# Reading the interface of a minibinder and a winged helix-turn-helix protein

The target is a winged helix-turn-helix domain-containing protein from Pseudomonadota.

Target sequence: MGNSKQSKCYNISLTAQRSRILSWLSEGKTLTTFQARNKLEIMHPSGRVLELRQRGWNIKTDWTTELSPEGVAHRVAKYFLAGGRNDA

Starting binder sequence: MLRRLSRKMRRFRREFFRILREQNLRPYRQEGNTYYFSPSSAIYALDPFNETLHEFGITDFTLEERDGHAYYRVYDEETGAYLVFIFQYSYYR

All structures and outcomes here are computational predictions, and none has been tested experimentally.

## The binder's strand 3 and its neighbours

Q: The starting binder is the first parent, the running best against which a variant is judged. What happens on mutating its phenylalanine 61 to tyrosine and alanine 70 to glutamate?

A: The variant ranks lower. In the parent, Phe61 rests against target Leu50, and Ala70 only grazes target His44. Both mutations add polarity, but the variant has no reliable docked structure to show which matters.

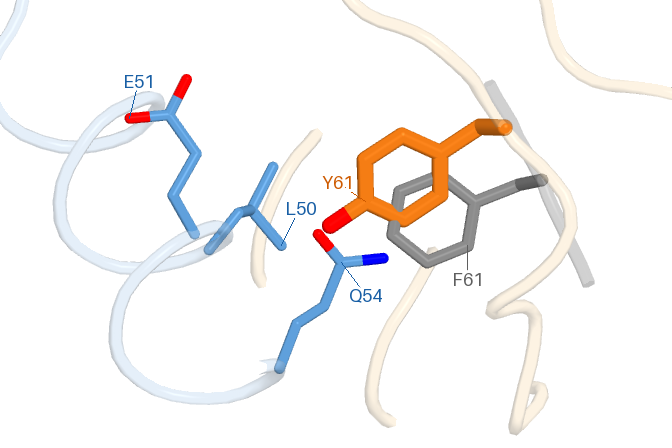
Binder phenylalanine 61 to tyrosine beside target Leu50, Glu51 and Gln54, with the old side chain gray, the new one orange and target residues blue. Throughout, dashed lines are the polar contacts of just the one model drawn; the text goes by what most predictions agree on, which may be fewer bonds.

Q: What does glutamate 65 to serine, in strand 3, do by itself?

A: Predicted affinity falls. Binder Glu65 lies against target His44 and forms a salt bridge with target Arg48, despite the like charge of target Glu51 nearby. Short, neutral serine cannot make that bridge, a likely cause, though its placement is uncertain.

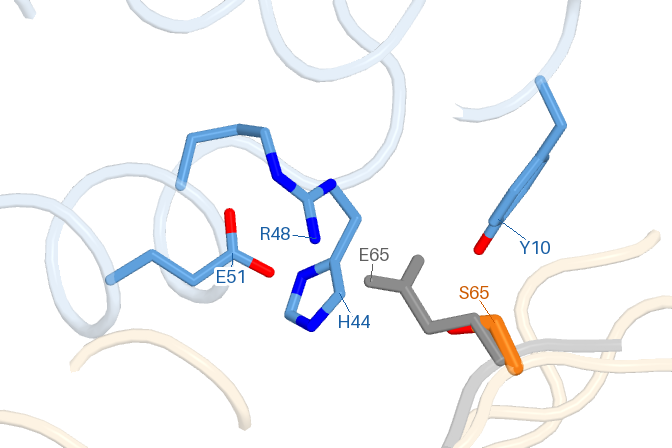
Glutamate 65 to serine, overlaid on the parent's pose, with target Tyr10, His44, Arg48 and Glu51.

Q: How does glutamate 51 to aspartate fare with glutamate 65 to tyrosine?

A: It ranks far lower. Binder Glu51, in helix 2, pairs with target Arg53, hydrogen-bonds to Thr61 and lies on Trp63. Aspartate keeps the charge with less reach, while tyrosine removes the charge facing target Arg48. Either could matter, and no dependable complex emerges.

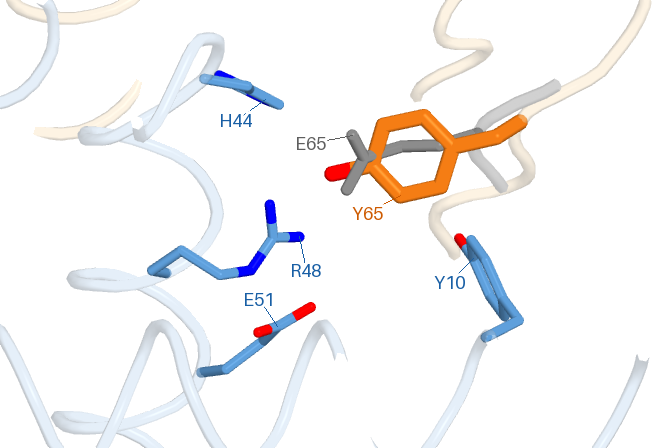
Glutamate 65 to tyrosine, overlaid on the parent's pose, with target Tyr10, His44, Arg48 and Glu51.

Q: What about isoleucine 43 to tryptophan, in helix 2, with leucine 63 to glutamine, in strand 3?

A: The ranking is about level, so the parent stays. Trp43 keeps isoleucine's contact with target Arg37, adds a backbone hydrogen bond to it and reaches target Met43. Gln63 hydrogen-bonds to target Arg48 and Glu51, where leucine made only glancing contacts. Extra contacts need not bring a net gain.

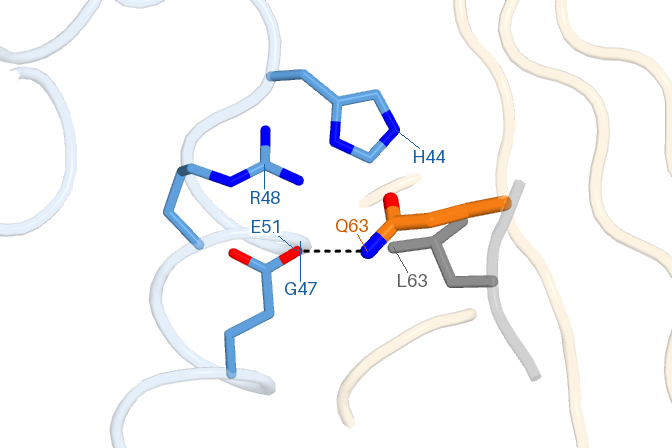
Leucine 63 to glutamine with target His44, Gly47, Arg48 and Glu51.

Q: Suppose glutamate 22, in helix 1, goes to phenylalanine and glutamate 65 to asparagine?

A: Predicted affinity falls sharply. The parent's Glu22 and Glu65 form salt bridges with target Arg75 and Arg48, respectively. Neutral replacements cannot supply these, which may explain the fall, although the model finds no convincing way to dock the variant.

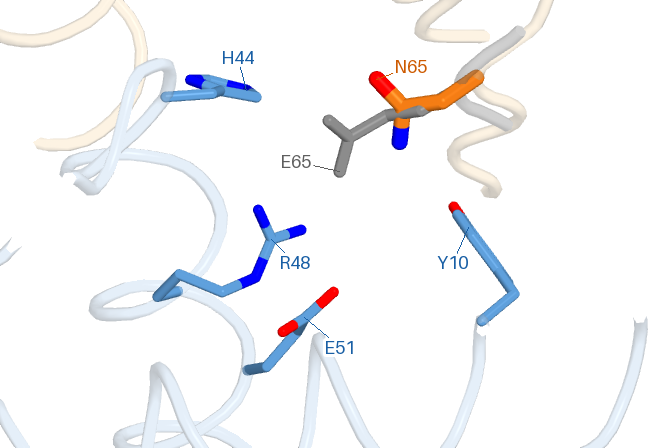
Glutamate 65 to asparagine, overlaid on the parent's pose, with target Tyr10, His44, Arg48 and Glu51.

## Helix 2 and the target face opposite it

Q: What follows from asparagine 33 to arginine, in a loop, with glutamate 51 to tyrosine?

A: The variant ranks far higher and becomes the parent. Tyr51 gives up the links to target Arg53 and Thr61 but stays on Trp63. Binder Leu63 and Tyr72 gain packing against target His44, and Glu65 gains a hydrogen bond to it. Position 33 has no lasting target contact before or after, and neither mutation can be credited alone.

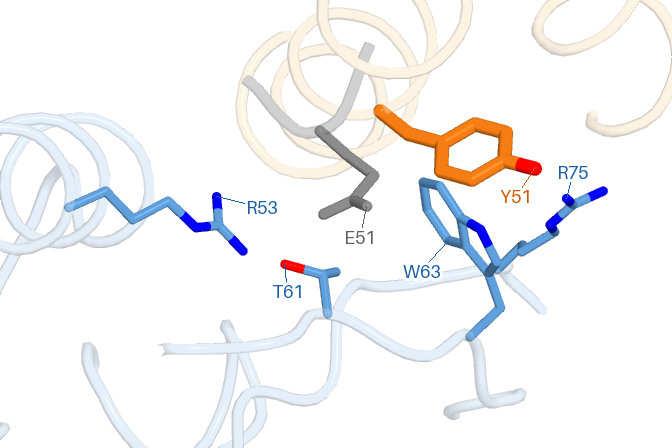
Glutamate 51 to tyrosine with target Arg53, Thr61, Trp63 and Arg75.

Q: How does this parent respond to asparagine 50 to histidine and alanine 70 to lysine?

A: Its predicted affinity drops steeply. Asn50 rested on target Ser46, whereas His50 also hydrogen-bonds to Ser46 and the Gly47 backbone and reaches Leu50. Lys70 meets target His44, but the binder shifts, and its Leu63 and Glu65 lose their hold on that histidine. The larger side chains may gain local contacts at the expense of the overall fit.

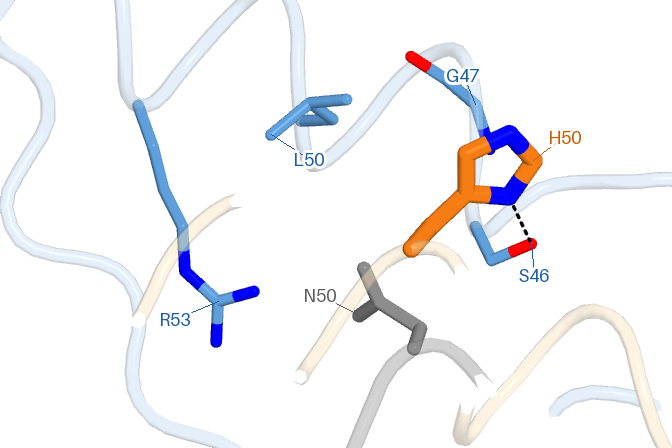
Asparagine 50 to histidine with target Ser46, Gly47, Leu50 and Arg53.

Q: What is the effect of proline 48 to tyrosine alone?

A: Predicted affinity rises, and the mutation is kept. Proline touched only target Trp63. Tyrosine retains that contact, lies against target Arg75 and hydrogen-bonds to its backbone, so a ring with a hydroxyl tip seems well suited here. Binder Glu22 also gains a salt bridge with Arg75, while binder Leu25 and Tyr44 settle against target His74 and Val76, respectively.

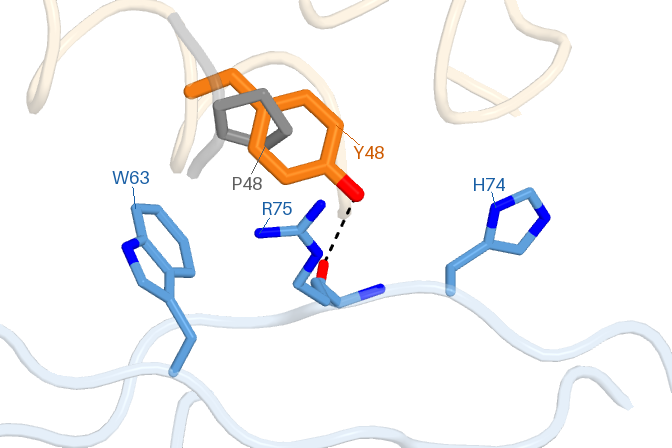
Proline 48 to tyrosine with target Trp63, His74 and Arg75.

Q: And tyrosine 51 to tryptophan?

A: Predicted affinity is essentially unchanged, and tyrosine stays. In this parent Tyr51 covers target Thr61 and Trp63, and the larger ring finds only the same partners.

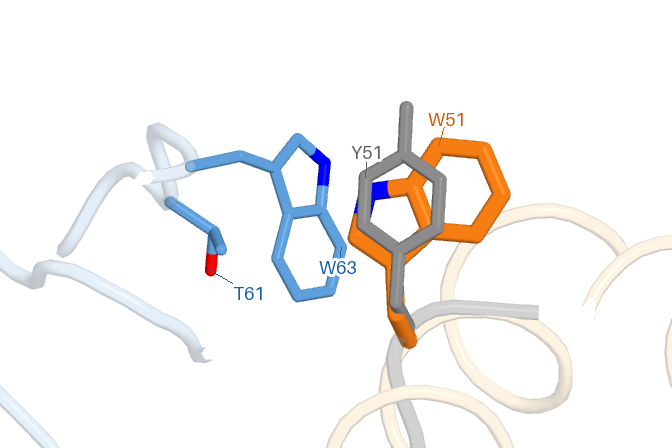
Tyrosine 51 to tryptophan with target Thr61 and Trp63.

Q: What happens with proline 39 to aspartate and tyrosine 51 to glutamate?

A: This variant ranks higher, and both mutations carry forward. Glu51 restores the salt bridge with target Arg53 and the hydrogen bond to Thr61 while still lying on Trp63. Binder Asn50 gains a hydrogen bond to target His44 as binder Leu63 leaves it. Position 39 makes no consistent target contact in either form, but may contribute indirectly. Evidently a high rank does not require a ring at 51.

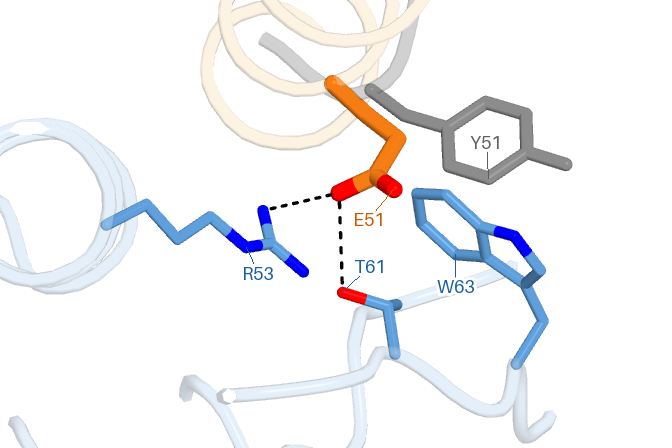
Tyrosine 51 to glutamate with target Arg53, Thr61 and Trp63.

## Helices 1 and 2 and their partners

Q: Where does aspartate 47 to methionine, with glutamate 65 to phenylalanine, rank?

A: Far lower than the parent. Binder Asp47 sits against target Trp63 and hydrogen-bonds to Thr33 and the Ala77 backbone. Glu65 by now touches target Tyr10 as well as His44 and Arg48. Hydrophobic replacements are poorly suited to these polar roles, though the variant's docking is too uncertain to apportion the loss.

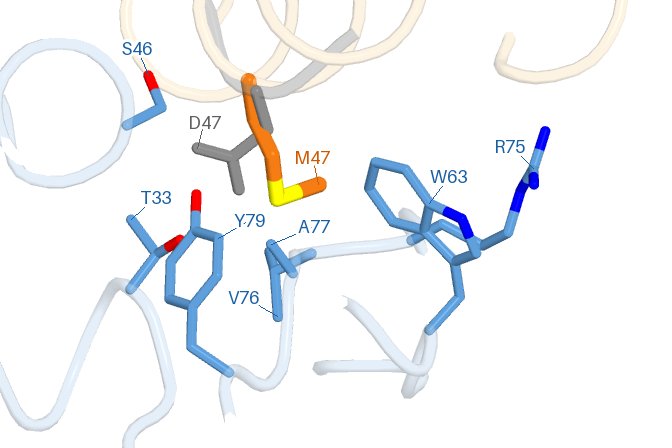
Aspartate 47 to methionine, overlaid on the parent's pose, with target Thr33, Ser46, Trp63, Arg75, Val76, Ala77 and Tyr79.

Q: What comes of glutamine 23 to glutamate and glutamate 64 to arginine?

A: The ranking hardly moves, and neither is kept. Like glutamine, Glu23 hydrogen-bonds with target His74 and the Arg75 backbone, and it adds a salt bridge to Arg75. Arg64 reaches target Met1 and Asn3, where glutamate had no stable partner. These additions bring no evident benefit, perhaps because exposed charges are already well solvated.

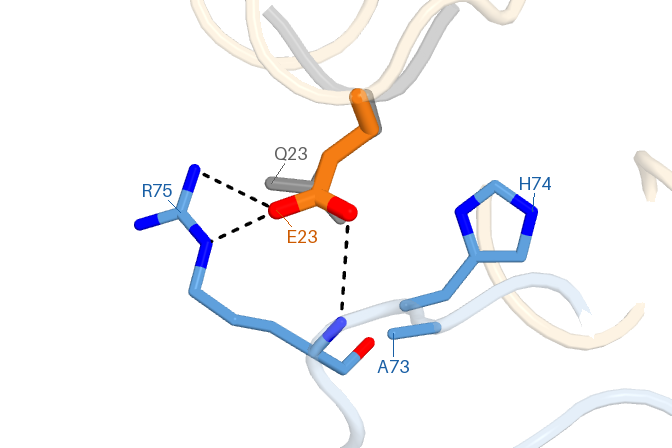
Glutamine 23 to glutamate with target Ala73, His74 and Arg75.

Q: How do isoleucine 43 to valine and leucine 46 to isoleucine fare together?

A: Predicted affinity falls a long way. Val43 still meets target Phe34 and Arg37, and Ile46 still meets target His44, but leucine's backbone hydrogen bond to target Ser46 disappears. Binder Asp47 picks up Ser46 while losing its bond to the target's Ala77 backbone, and binder Asn50 loses its bond to His44. Small shape changes appear to unsettle neighbours along the helix.

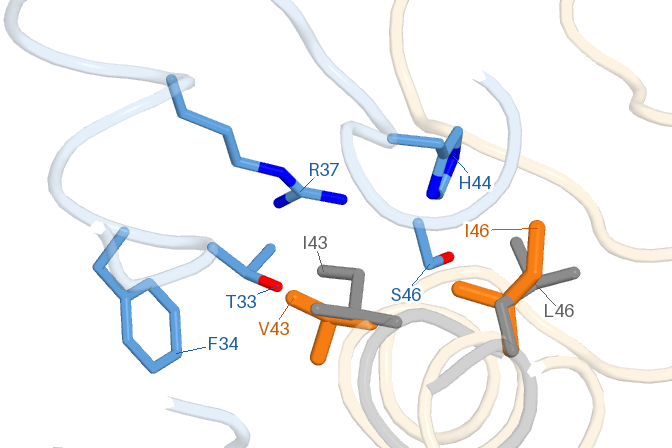
Isoleucine 43 to valine and leucine 46 to isoleucine with target Thr33, Phe34, Arg37, His44 and Ser46.

Q: What does leucine 46 to tyrosine do alone?

A: It ranks far lower. The ring still touches target His44, but the backbone bond to target Ser46 goes. Further away, binder Glu22 loses its salt bridge with target Arg75, and Gln23 its backbone bond to target His74. This suggests that leucine's shape helps seat both helices.

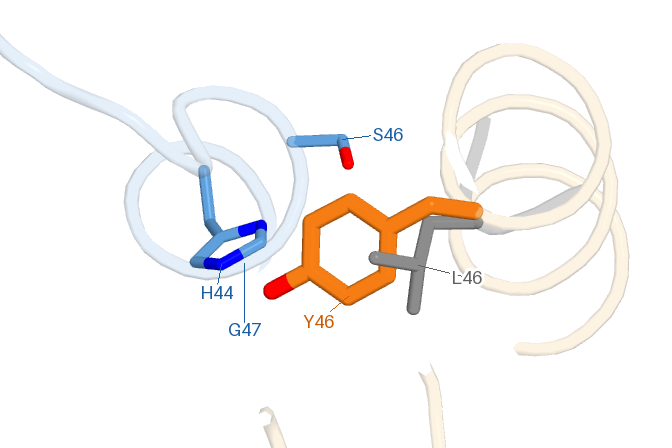
Leucine 46 to tyrosine with target His44, Ser46 and Gly47.

Q: What about tyrosine 44 to serine with aspartate 47 to isoleucine?

A: Predicted affinity is much reduced. Binder Tyr44 covers target Phe34, His74 and Val76, a patch probably too broad for serine. Isoleucine lacks the carboxylate with which Asp47 accepts hydrogen bonds. With no trustworthy structure for the variant, both explanations are tentative.

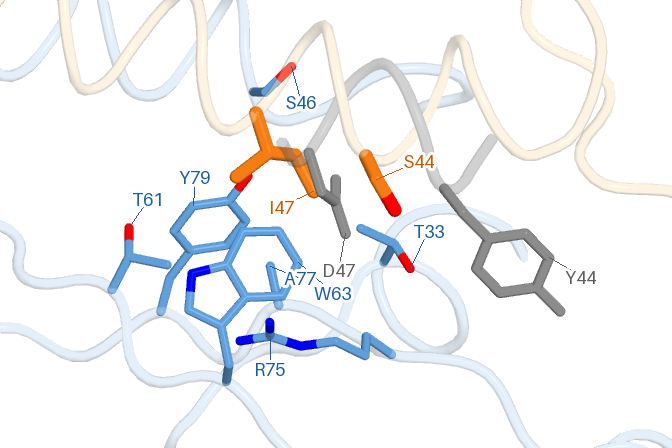
Aspartate 47 to isoleucine and tyrosine 44 to serine, with target Thr33, Ser46, Thr61, Trp63, Arg75, Ala77 and Tyr79.

## Around the target's His44

Q: How does tyrosine 48 to aspartate perform with glutamate 65 to phenylalanine?

A: The variant ranks far lower. Asp48 stays on target Trp63 and forms a salt bridge with Arg75, but tyrosine's bond to the Arg75 backbone is gone, as is binder Glu22's bridge. Phe65 touches target Leu14 in place of Tyr10, His44 and Arg48. Binder Asn50 and Tyr72 also lose contacts with His44, so either site could be responsible.

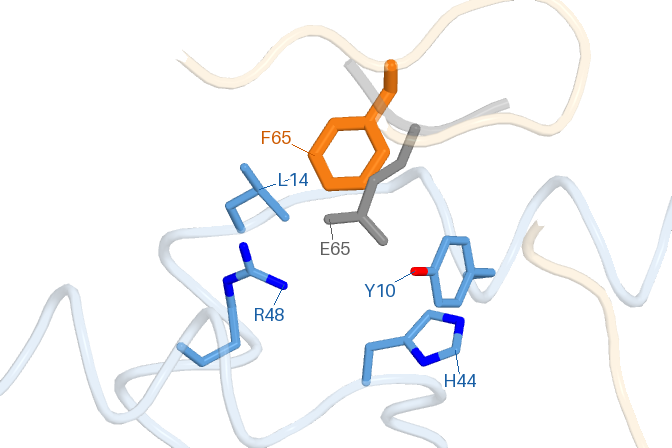
Glutamate 65 to phenylalanine with target Tyr10, Leu14, His44 and Arg48.

Q: What results from glutamate 22 to asparagine and tyrosine 89 to isoleucine, the latter in a loop?

A: Predicted affinity falls heavily. Asn22 has no regular partner to replace target Arg75, and neighbouring Gln23 loses its hydrogen bonds to the target. Ile89 keeps target His44 but gives up tyrosine's contact with Met43 and backbone bond to Arg37. New contacts from binder Leu63 and Tyr72 to His44 apparently cannot compensate.

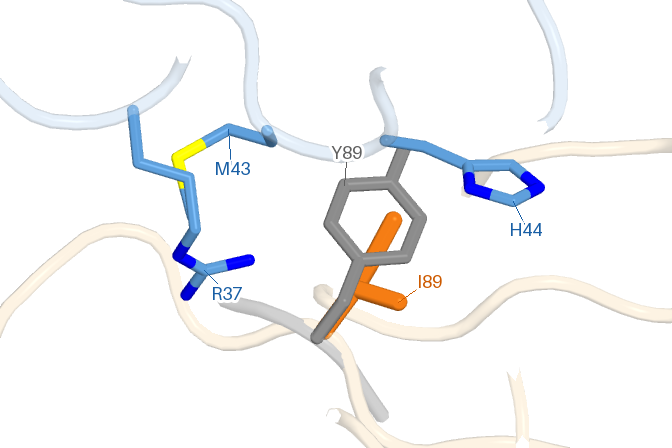
Tyrosine 89 to isoleucine with target Arg37, Met43 and His44.

Q: And leucine 46 to threonine with glutamate 65 to glycine?

A: This ranks far lower than the parent. Thr46 preserves leucine's contacts with target His44 and Ser46. Gly65 merely brushes target Tyr10, giving up His44 and Arg48, and binder Asn50 loses its bond to His44. The contacts point toward position 65, without clearing threonine.

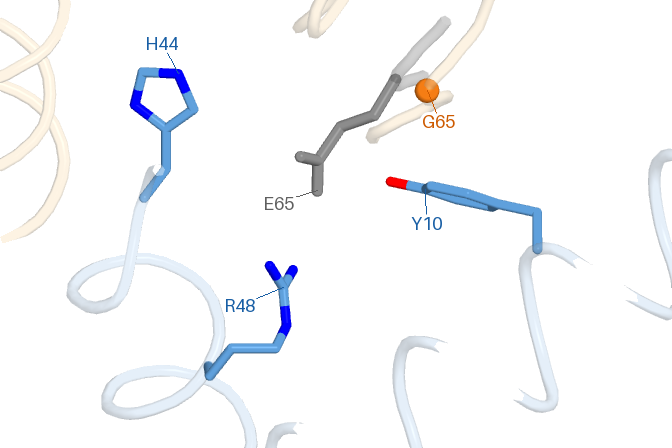
Glutamate 65 to glycine with target Tyr10, His44 and Arg48.

Q: What is the outcome of phenylalanine 61 to isoleucine with glutamate 65 to serine?

A: There is a large fall in predicted affinity. Ile61 still lies on target Leu50, but Ser65 keeps none of glutamate's contacts. Binder Glu22 also loses its bridge to target Arg75. The result agrees with the earlier test of serine alone, though isoleucine may add to the loss.

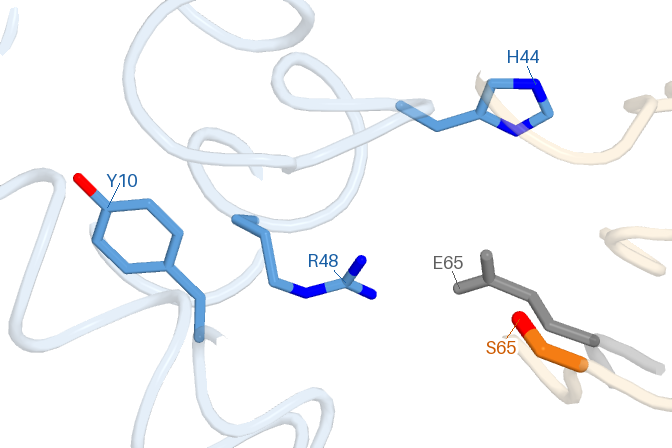
Glutamate 65 to serine with target Tyr10, His44 and Arg48.

## The whole interface

The best design combines asparagine 33 to arginine, proline 39 to aspartate and proline 48 to tyrosine, with position 51 back at glutamate. It ranks far higher than the start, and its interface is predicted with confidence.

Final binder sequence: MLRRLSRKMRRFRREFFRILREQNLRPYRQEGRTYYFSDSSAIYALDYFNETLHEFGITDFTLEERDGHAYYRVYDEETGAYLVFIFQYSYYR

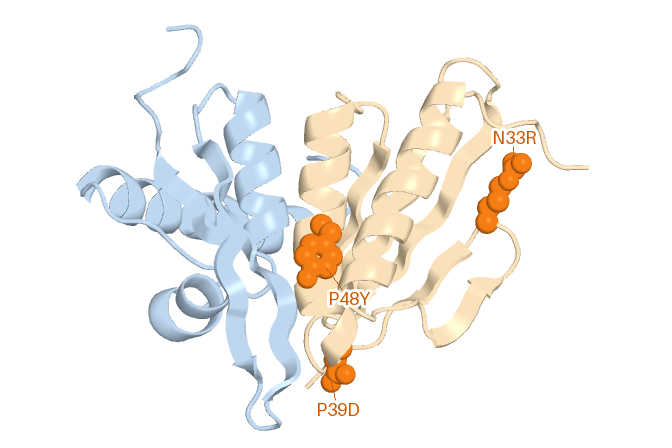
The final complex, with the target pale blue, the binder pale orange and side chains that differ from the start as orange spheres.

The predictions favor a binder whose helix 2 carries the interface. Tyr48, spanning target Trp63 and Arg75, is the one gain traced to a single mutation, and Leu46 against target His44 is clearly preferred to tyrosine. Paired mutations suggest also keeping the broad ring of Tyr44, the hydrogen-bonding carboxylate of Asp47 and the compact amide of Asn50. Position 51 accommodates glutamate or an aromatic ring, with glutamate also reaching target Arg53.

Around that helix, the predictions favor acids facing the target's arginines: Glu65 at Arg48 and, less certainly, Glu22 at Arg75. Every variant replacing Glu65 ranks lower. Binder Phe61 on target Leu50 and Tyr89 on target Met43 and His44 supply aromatic packing, though neither is tested alone. Avoid neutralizing these acids, putting hydrophobic residues at 47, reshaping Leu46, or adding contacts that displace the binder from target His44 and Arg75.